# Reading an antibody interface on GbsR

Let's begin with the surface our binder covers. It is mostly helical, with a short loop running through it, and it mixes hydrophobic patches with polar and charged side chains. It belongs to GbsR, a MarR-family DNA-binding transcriptional regulator from Actinomycetes.

Here is the target sequence: MDEQLLDWVERVSAFLTEQYGQPPIAGRILGWLMICDPPEQSAAQIAGAIAASRASLTSNMRLLVGAGLVSKRTRRGERTTYFRMEDDAWERVIRARIASLASFRQLTKAGLDLAGRADPARLRDADRAFAWMAEVFEQAKGPGDA

The binder is an antibody Fv, with a heavy chain (HC) and a light chain (LC), each numbered sequentially. Binder residues carry their chain label, and all others belong to the target.

Here is our first working design: VH: QVQLQESGPGLVKPSETLSLTCTVSGFSVALFPLHWVRQAPGKGLEWLGVISALLGPLYNTPFTSRLTISVDTSKNQFSLKLSSVTAADTAVYYCARLNHGIFDHWGQGTLVTVSS VL: EIVLTQSPDFQSVTPKEKVTITCRASQSIGKYLHWYQQKPDQSPKLLIKHASTRESGIPSRFSGSGSGTDFTLTINSLEAEDAATYYCQQYDSYPYTFGQGTKLEIK

Backbone model:
């Protein structure tokens, strides 16, 4: 494994830990699967590439497969399972973030109700901004549809 | 002012289901990974599991058959259910928020005793 | 799972002495380790994040070091208020795990 490549994978992992609270091993799996060749990898190949134990890989891979970010398959006539990043994995990651941000509008609406006749422009501006963001993304096509 | 507070019955009979709710304020349950950790009297800390929007629930291996963690965004709460309890499940139960890879806020903890 | 083994389990210490607590991981976890302090009837409190970074508001007598499998929490001049149980916790991979704890008492 190229040292620059490992550093890049670690930086992807750090981003996902900071933004989504993923354990670093899950981010390393995703980072590796995003850049690896061939795009399908066995558990042994992934564990070797990111320097993880097979036990740690197994438990954290189950999480990624369950979330729909990684797919697994066993080729006919083989016992080895291969893993691949889902084509829409990054769209799923981004949509989860947008959904979390959009929930903030429940707070701005509640704040407008509490403020009543005061109707502060600062709060209305915040509510309007998050409404605009939600509308833009609700109407937007995914990157695969463009 | 971020706060988390555990609530639920303090006494549960063996073989029944332990059920706890964590009520949060100062943040939305949808925005952070949310964890349950417990501590048996005189013992160390034991991680039970997590729920997050991206990765869904994950449970520590000994609990995978008995533990359910769920979120109610309309009430801004998340919950724990642990089925088929025994005396070994007697512990103080903590809910905690993960932020930037750390447990930055914990509930005060609630003691649950499993006894006849 | 990643097992964290702390040493010692218990130590009785004189004020102003230096205390060293170790945490050994069963596999490399880089620097993905936190240290917590817990006083009786309280929830855990973060002391050191990411092996060596002191949390805001934590006195400078606390420091952490290490990477890979071997980690150390140091209290350079113990004060009476430092009597507590200390836990290391890894956050490299799920399941998250804690060390068994180190209880410090003041003589």
């Amino acid at each position: 494994m190229d040292e620059q490549l490992l550093d890049w994978v670690e930086r992807v992992s750090a981003f996902l830990t900071e933004q989504y609270g993923q354990p670093p091993i899950a981010g390393r799996i995703l980072g590796w699967l995003m850049i690896c060749d061939p795009p399908e990898q066995s558990a042994a190949q992934i564990a070797g590439a990111i320097a993880a134990s097979r036990a740690s890989l197994t438990s954290n891979m189950r999480l990624l497969v369950g979330a729909g970010l990684v797919s697994k398959r066993t080729r006919r006539g083989e016992r080895t399972t291969y893993f691949r990043m889902e084509d829409d994995a990054w769209e799923r990651v981004i949509r989860a973030r947008i959904a979390s941000l959009a929930s903030f509008r429940q707070l701005t609406k509640a704040g407008l109700d509490l403020a009543g006749r005061a109707d502060p422009a600062r709060l209305r501006d915040a509510d309007r901004a998050f409404a605009w963001m939600a509308e833009v993304f609700e109407q937007a096509k995914g990157p695969g549809d463009a | 002012q971020v706060q988390l507070q555990e609530s639920g019955p303090g006494l549960v009979k063996p073989s029944e289901t332990l059920s706890l709710t964590c009520t949060v304020s100062g943040f939305s349950v949808a925005l952070f990974p949310l964890h349950w950790v417990r501590q048996a009297p005189g013992k160390g800390l034991e991680w039970l599991g997590v729920i997050s929007a991206l990765l869904g629930p994950l449970y520590n291996t000994p609990f995978t058959s008995r533990l359910t963690i769920s979120v109610d965004t309309s009430k801004n709460q998340f919950s724990l259910k642990l089925s088929s309890v025994t005396a070994a499940d007697t512990a103080v139960y903590y809910c905690a928020r993960l932020n930037h890879g750390i447990f930055d806020h914990w509930g005060q903890g609630t003691l649950v005793t499993v006894s006849s | 799972e990643i097992v964290l083994t702390q040493s010692p389990d218990f130590q009785s210490v004189t004020p102003k002495e230096k205390v060293t607590i170790t945490c050994r991981a069963s596999q490399s976890i880089g620097k993905y380790l936190h240290w917590y302090q817990q006083k009786p009837d309280q929830s855990p409190k973060l002391l050191i994040k990411h092996a060596s970074t002191r949390e805001s508001g934590i006195p400078s007598r606390f420091s952490g070091s290490g990477s890979g499998t071997d980690f150390t929490l140091t209290i350079n001049s113990l004060e009476a208020e430092d009597a507590a149980t200390y836990y290391c916790q890894q956050y490299d991979s799920y399941p998250y795990t804690f060390g068994q704890g180190t209880k410090l008492e003041i003589k």

Every structure and binding outcome here is a computer model's prediction, and none is measured.

## 1. HC L98I and LC Y94V

We change the binder by HC L98I and LC Y94V, and what follows is weaker predicted binding. In the working design, HC Leu98 rests against target Gly21, while LC Tyr94 lies against Pro23 and Leu63 and hydrogen-bonds to Asn60 through backbone.

The candidate has no reliable modelled placement. Valine may be too short to replace the ring, but we can't separate the two mutations, and we keep neither.

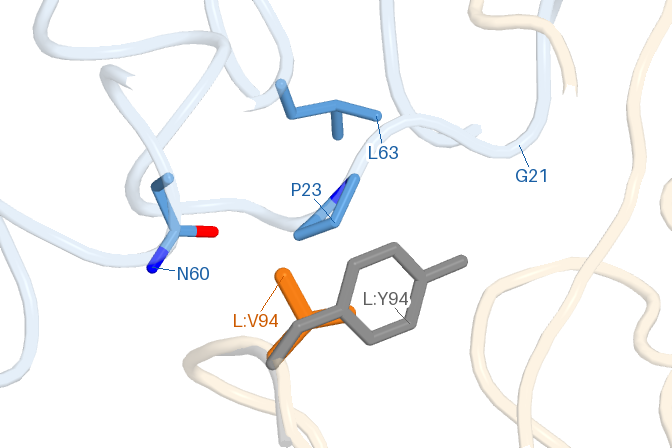
LC Y94V near target Gly21, Pro23, Asn60 and Leu63, with the old side chain gray, the new one orange and the target residues blue. Throughout, dashed lines are the polar contacts of just the one model drawn; the text goes by what most predictions agree on, which may be fewer bonds.

## 2. HC L54F

Checked in silico, HC L54F looks like a major downgrade. HC Leu54, in CDR-H2, nestles among target Tyr20, Gln22, Leu69 and Val93. Phenylalanine is also hydrophobic, but larger and more rigid. With no dependable structure for it, we can only infer that the ring fits this space poorly. The leucine stays.

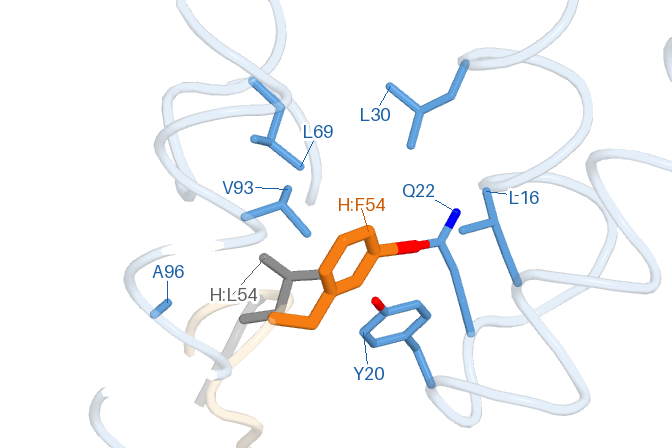
HC L54F among target residues including Tyr20, Gln22, Leu69 and Val93.

## 3. HC S28T

Our note on HC S28T is that the binder is predicted to bind about as before. HC Ser28, in CDR-H1, just grazes target Ser103. Threonine adds a methyl group and also brushes Phe104 and Leu107, apparently too lightly to matter. We keep the serine.

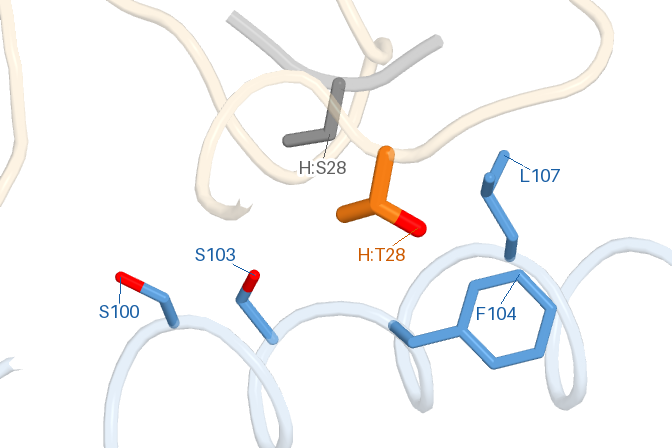
HC S28T beside target Ser100, Ser103, Phe104 and Leu107.

## 4. LC P95E

When introduced into this binder, LC P95E impairs predicted binding. LC Pro95 makes only glancing contact with target Ser59, and the mutant cannot be placed with confidence, so contacts don't explain the loss. Proline restricts the backbone, and here it may hold CDR-L3 in shape for its neighbours. We leave it in place.

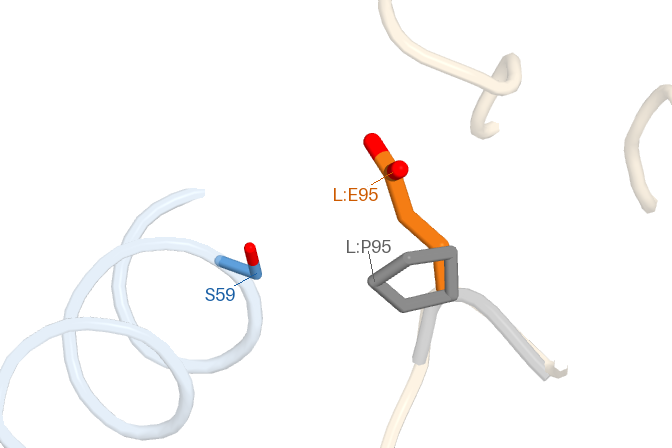
LC P95E next to target Ser59.

## 5. LC Y91Q

Now we make LC Y91Q, with no net effect on computed binding. LC Tyr91 skims target Pro23 and Pro24, and glutamine skims both of these and Thr17. Elsewhere, LC Tyr32 loses its hydrogen bond to target Glu10. That suggests neither the ring nor that bond contributes much, and the working design is unchanged.

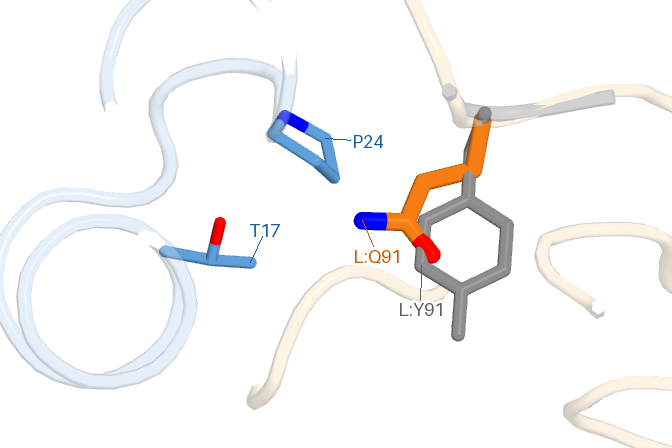
LC Y91Q near target Thr17 and Pro24.

## 6. HC A30K

Run through the computation, HC A30K looks like a downgrade. HC Ala30, in CDR-H1, makes a backbone hydrogen bond to target Ser100. Lysine could in principle preserve that bond, so perhaps its long, charged side chain is hard to accommodate so close to the helix. We have no trustworthy structure to check that against. Alanine stays.

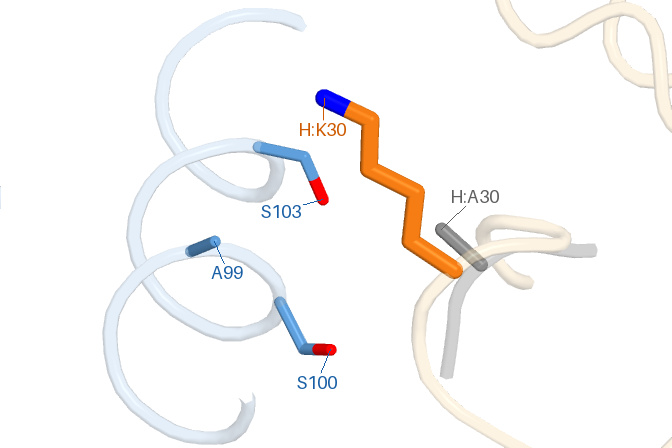
HC A30K facing target Ala99, Ser100 and Ser103.

## 7. HC L54S

The verdict on HC L54S is that the binder is expected to bind far worse. Serine is probably too short to preserve the packing of HC Leu54 against target Tyr20, Gln22, Leu69 and Val93, although no convincing complex emerges to show it.

Set this beside the phenylalanine result. A larger residue and a smaller one both fare badly, which suggests that the site favors a medium-sized side chain. We continue with leucine.

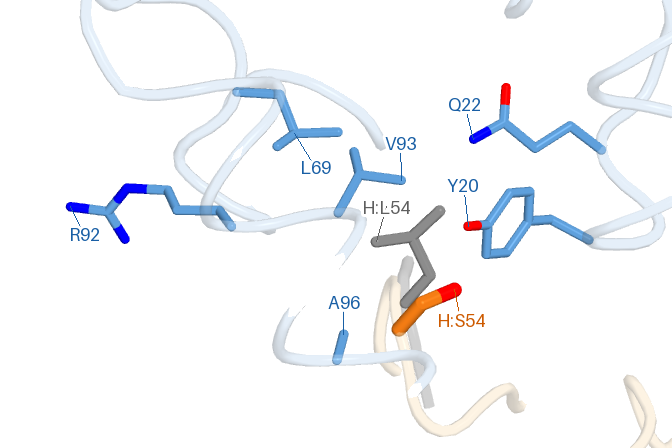
HC L54S among target residues including Tyr20, Gln22, Leu69 and Val93.

## 8. HC G56I and LC Y94L

Introduced together, HC G56I and LC Y94L severely impair modelled binding. HC Gly56 sits at the edge of contact with target Leu63, which LC Tyr94 presses against along with Pro23.

The new arrangement is uncertain. Isoleucine could strain a CDR-H2 turn that relies on glycine's flexibility, and leucine could be a poor substitute for a flat ring. Either or both may be responsible, and neither goes forward.

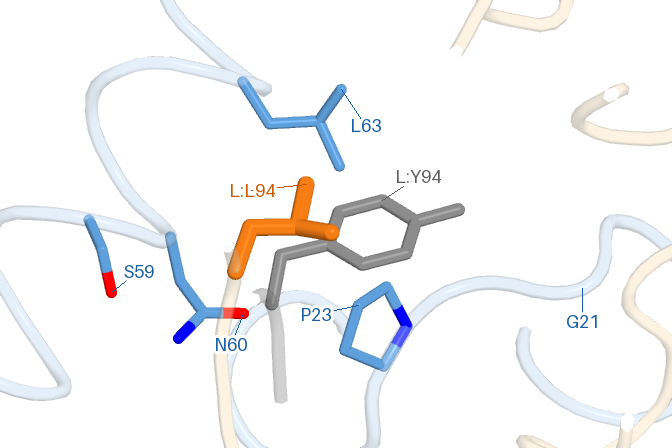
LC Y94L with target Gly21, Pro23, Ser59, Asn60 and Leu63.

## 9. HC P57S

We alter the binder by HC P57S, and what follows is enhanced predicted binding. Proline and serine alike scarcely reach target Leu63, and HC Leu54 actually loses its packing against Leu69, so the contacts don't account for the gain. Possibly, removing proline's constraint lets CDR-H2 settle more comfortably. This candidate becomes the working design.

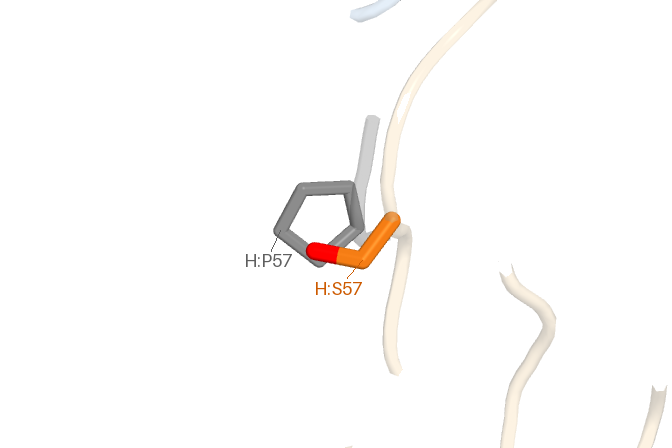
HC P57S, with no target residue close enough to be drawn.

## 10. LC Y94A

Tested in silico, LC Y94A looks like a steep downgrade. Alanine removes the ring that lies against target Pro23 and Leu63. The backbone hydrogen bond to Asn60 needs no ring, but without a reliable placement we can't tell whether it survives.

This time LC Tyr94 changes alone, so we can assign the loss to it. Together with the valine and leucine candidates, that suggests its broad aromatic side chain matters. We retain it.

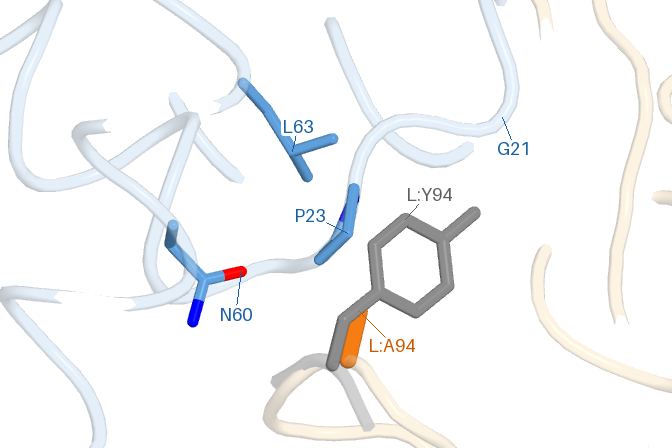
LC Y94A near target Gly21, Pro23, Asn60 and Leu63.

## 11. HC H100K

For HC H100K, we note that the binder is predicted to bind better. HC His100, in CDR-H3, leans on target Glu18 and hydrogen-bonds to it. Lysine keeps the packing and forms a salt bridge.

Histidine is mostly uncharged at neutral pH, whereas lysine is positive, so the likely explanation is a better charge match to the carboxylate. We carry HC H100K forward alongside HC P57S.

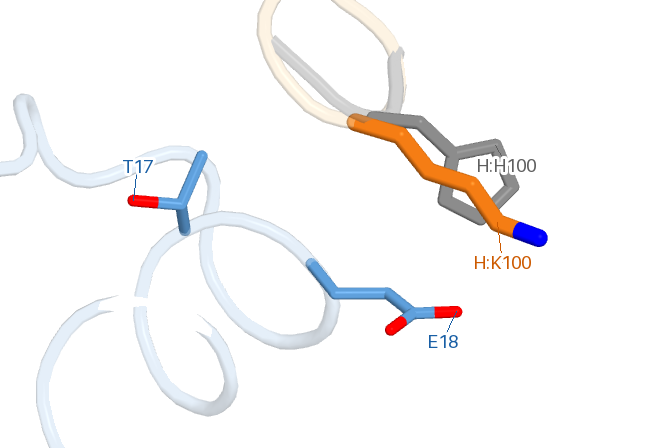
HC H100K beside target Thr17 and Glu18.

## 12. HC L58W and LC D92F

When put into the working design, HC L58W and LC D92F have essentially no effect on predicted binding. HC Trp58 rests on target Leu63, as the leucine does. LC Phe92 gives up aspartate's salt bridge to Arg28, packs against Pro24, Ile25 and Arg28, and preserves the backbone-to-backbone hydrogen bond with Ile25.

Meanwhile, HC Leu54 picks up target Ala96, and LC Ser93 trades packing on Ile25 for a hydrogen bond to Asn60. The gains and losses may simply cancel. We adopt neither mutation.

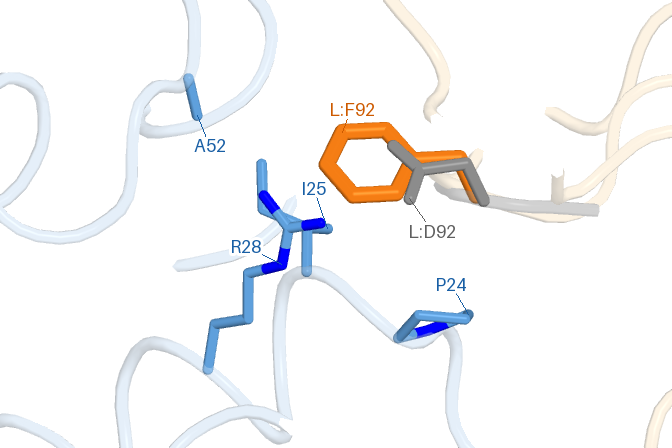
LC D92F with target Pro24, Ile25, Arg28 and Ala52.

## 13. LC Q27N

We change the binder by LC Q27N, and computed binding stays about level. In the working design, LC Gln27 of CDR-L1 hydrogen-bonds to target Ser53. Asparagine, one methylene shorter, only brushes it, while HC Leu54 gains packing against Ala96. The bond may be worth little, or its loss may be offset. Glutamine stays.

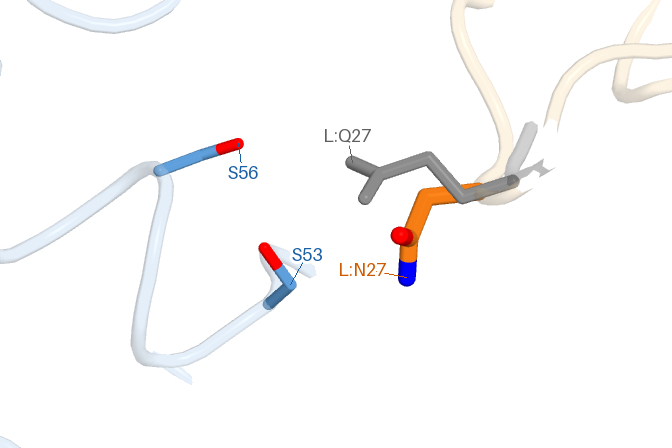
LC Q27N near target Ser53 and Ser56.

## 14. HC L54E and HC L55F

Checked computationally, HC L54E with HC L55F looks like a large upgrade. Beforehand, HC Leu54 contacts target Tyr20, Gln22 and Val93, and HC Leu55 packs only against Gln22. Afterwards, HC Glu54 lies along Tyr20, Val93 and Ala96 and forms a salt bridge with Arg97. HC Phe55 spreads across Tyr20, Gln22, Leu63, Leu64 and Leu69.

Other contacts shift too. HC Leu58 now packs against target Arg62, HC Tyr59 makes a backbone hydrogen bond to that arginine, and LC Ser93 hydrogen-bonds to Asn60. LC Tyr32 loses its bond to Glu10.

Glutamate plausibly meets the size preference we inferred at HC position 54, packing with its methylenes while its tip reaches a positive charge. The ring next door seems to fill a leucine-rich patch. Neither mutation is tried alone, so the credit goes to the pair, and both enter the working design.

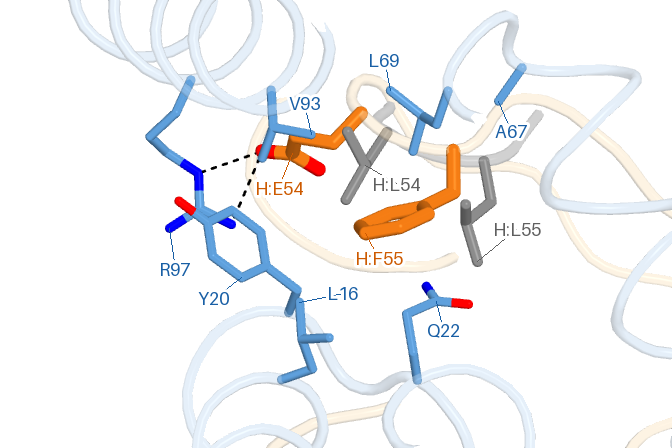
HC L54E and HC L55F among target residues including Tyr20, Gln22, Leu69, Val93 and Arg97.

## 15. HC S57R

Our reading of HC S57R is that the binder is expected to bind much the same. Arginine, like serine, hardly meets target Leu63, and a new hydrogen bond from LC Ser93 to target Ser56 brings no evident benefit. Such tolerance fits the idea that the earlier gain here comes from removing proline. We keep serine.

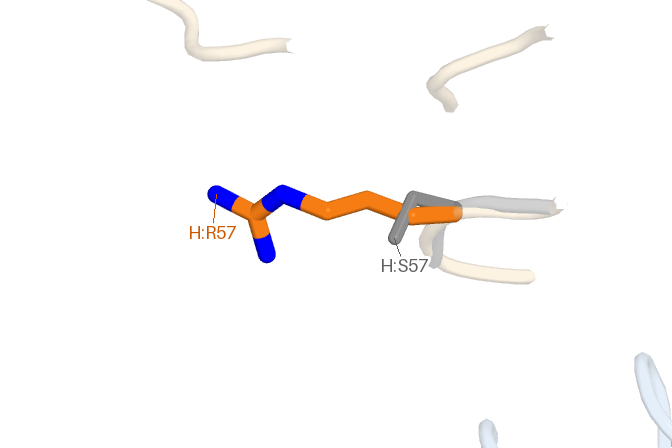
HC S57R, with no target residue near enough to appear.

## What this target wants from a binder

The best design overall is candidate 14, carrying HC L54E, L55F, P57S and H100K with an unchanged light chain. It is predicted to bind far better than the start, and its interface is modelled with confidence.

Here is its sequence: VH: QVQLQESGPGLVKPSETLSLTCTVSGFSVALFPLHWVRQAPGKGLEWLGVISAEFGSLYNTPFTSRLTISVDTSKNQFSLKLSSVTAADTAVYYCARLNKGIFDHWGQGTLVTVSS VL: EIVLTQSPDFQSVTPKEKVTITCRASQSIGKYLHWYQQKPDQSPKLLIKHASTRESGIPSRFSGSGSGTDFTLTINSLEAEDAATYYCQQYDSYPYTFGQGTKLEIK

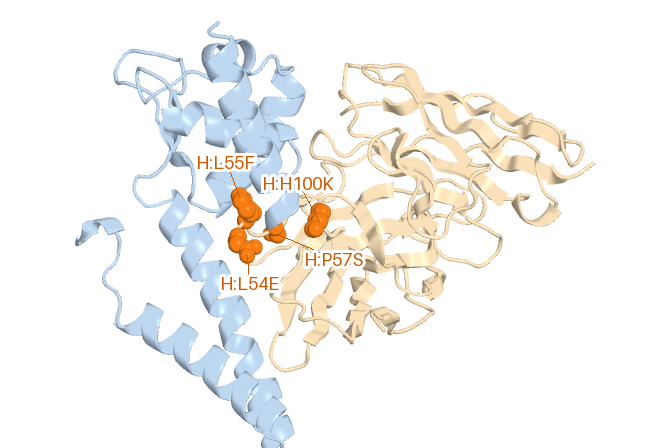
The whole final complex, with the target pale blue, the binder pale orange and the side chains that differ from the start as orange spheres.

So what do the predictions favor? They favor aromatic rings at HC 55 and LC 94, both against target Gln22 and Leu63, with the HC ring extending to Leu64 and Leu69. They also favor matched charges: lysine at HC 100 facing Glu18, and a medium-sized glutamate at HC 54 facing Arg97. Remember that the glutamate and HC Phe55 are supported only as a pair.

Around that core, they favor a small residue at HC 30, proline at LC 95, and a residue such as serine in place of proline at HC 57. HC 28, LC 27 and LC 91 tolerate the substitutions tried.

They argue against shrinking LC Tyr94, against lysine at HC 30 or glutamate at LC 95, and against either a bulky ring or a very short side chain at HC 54.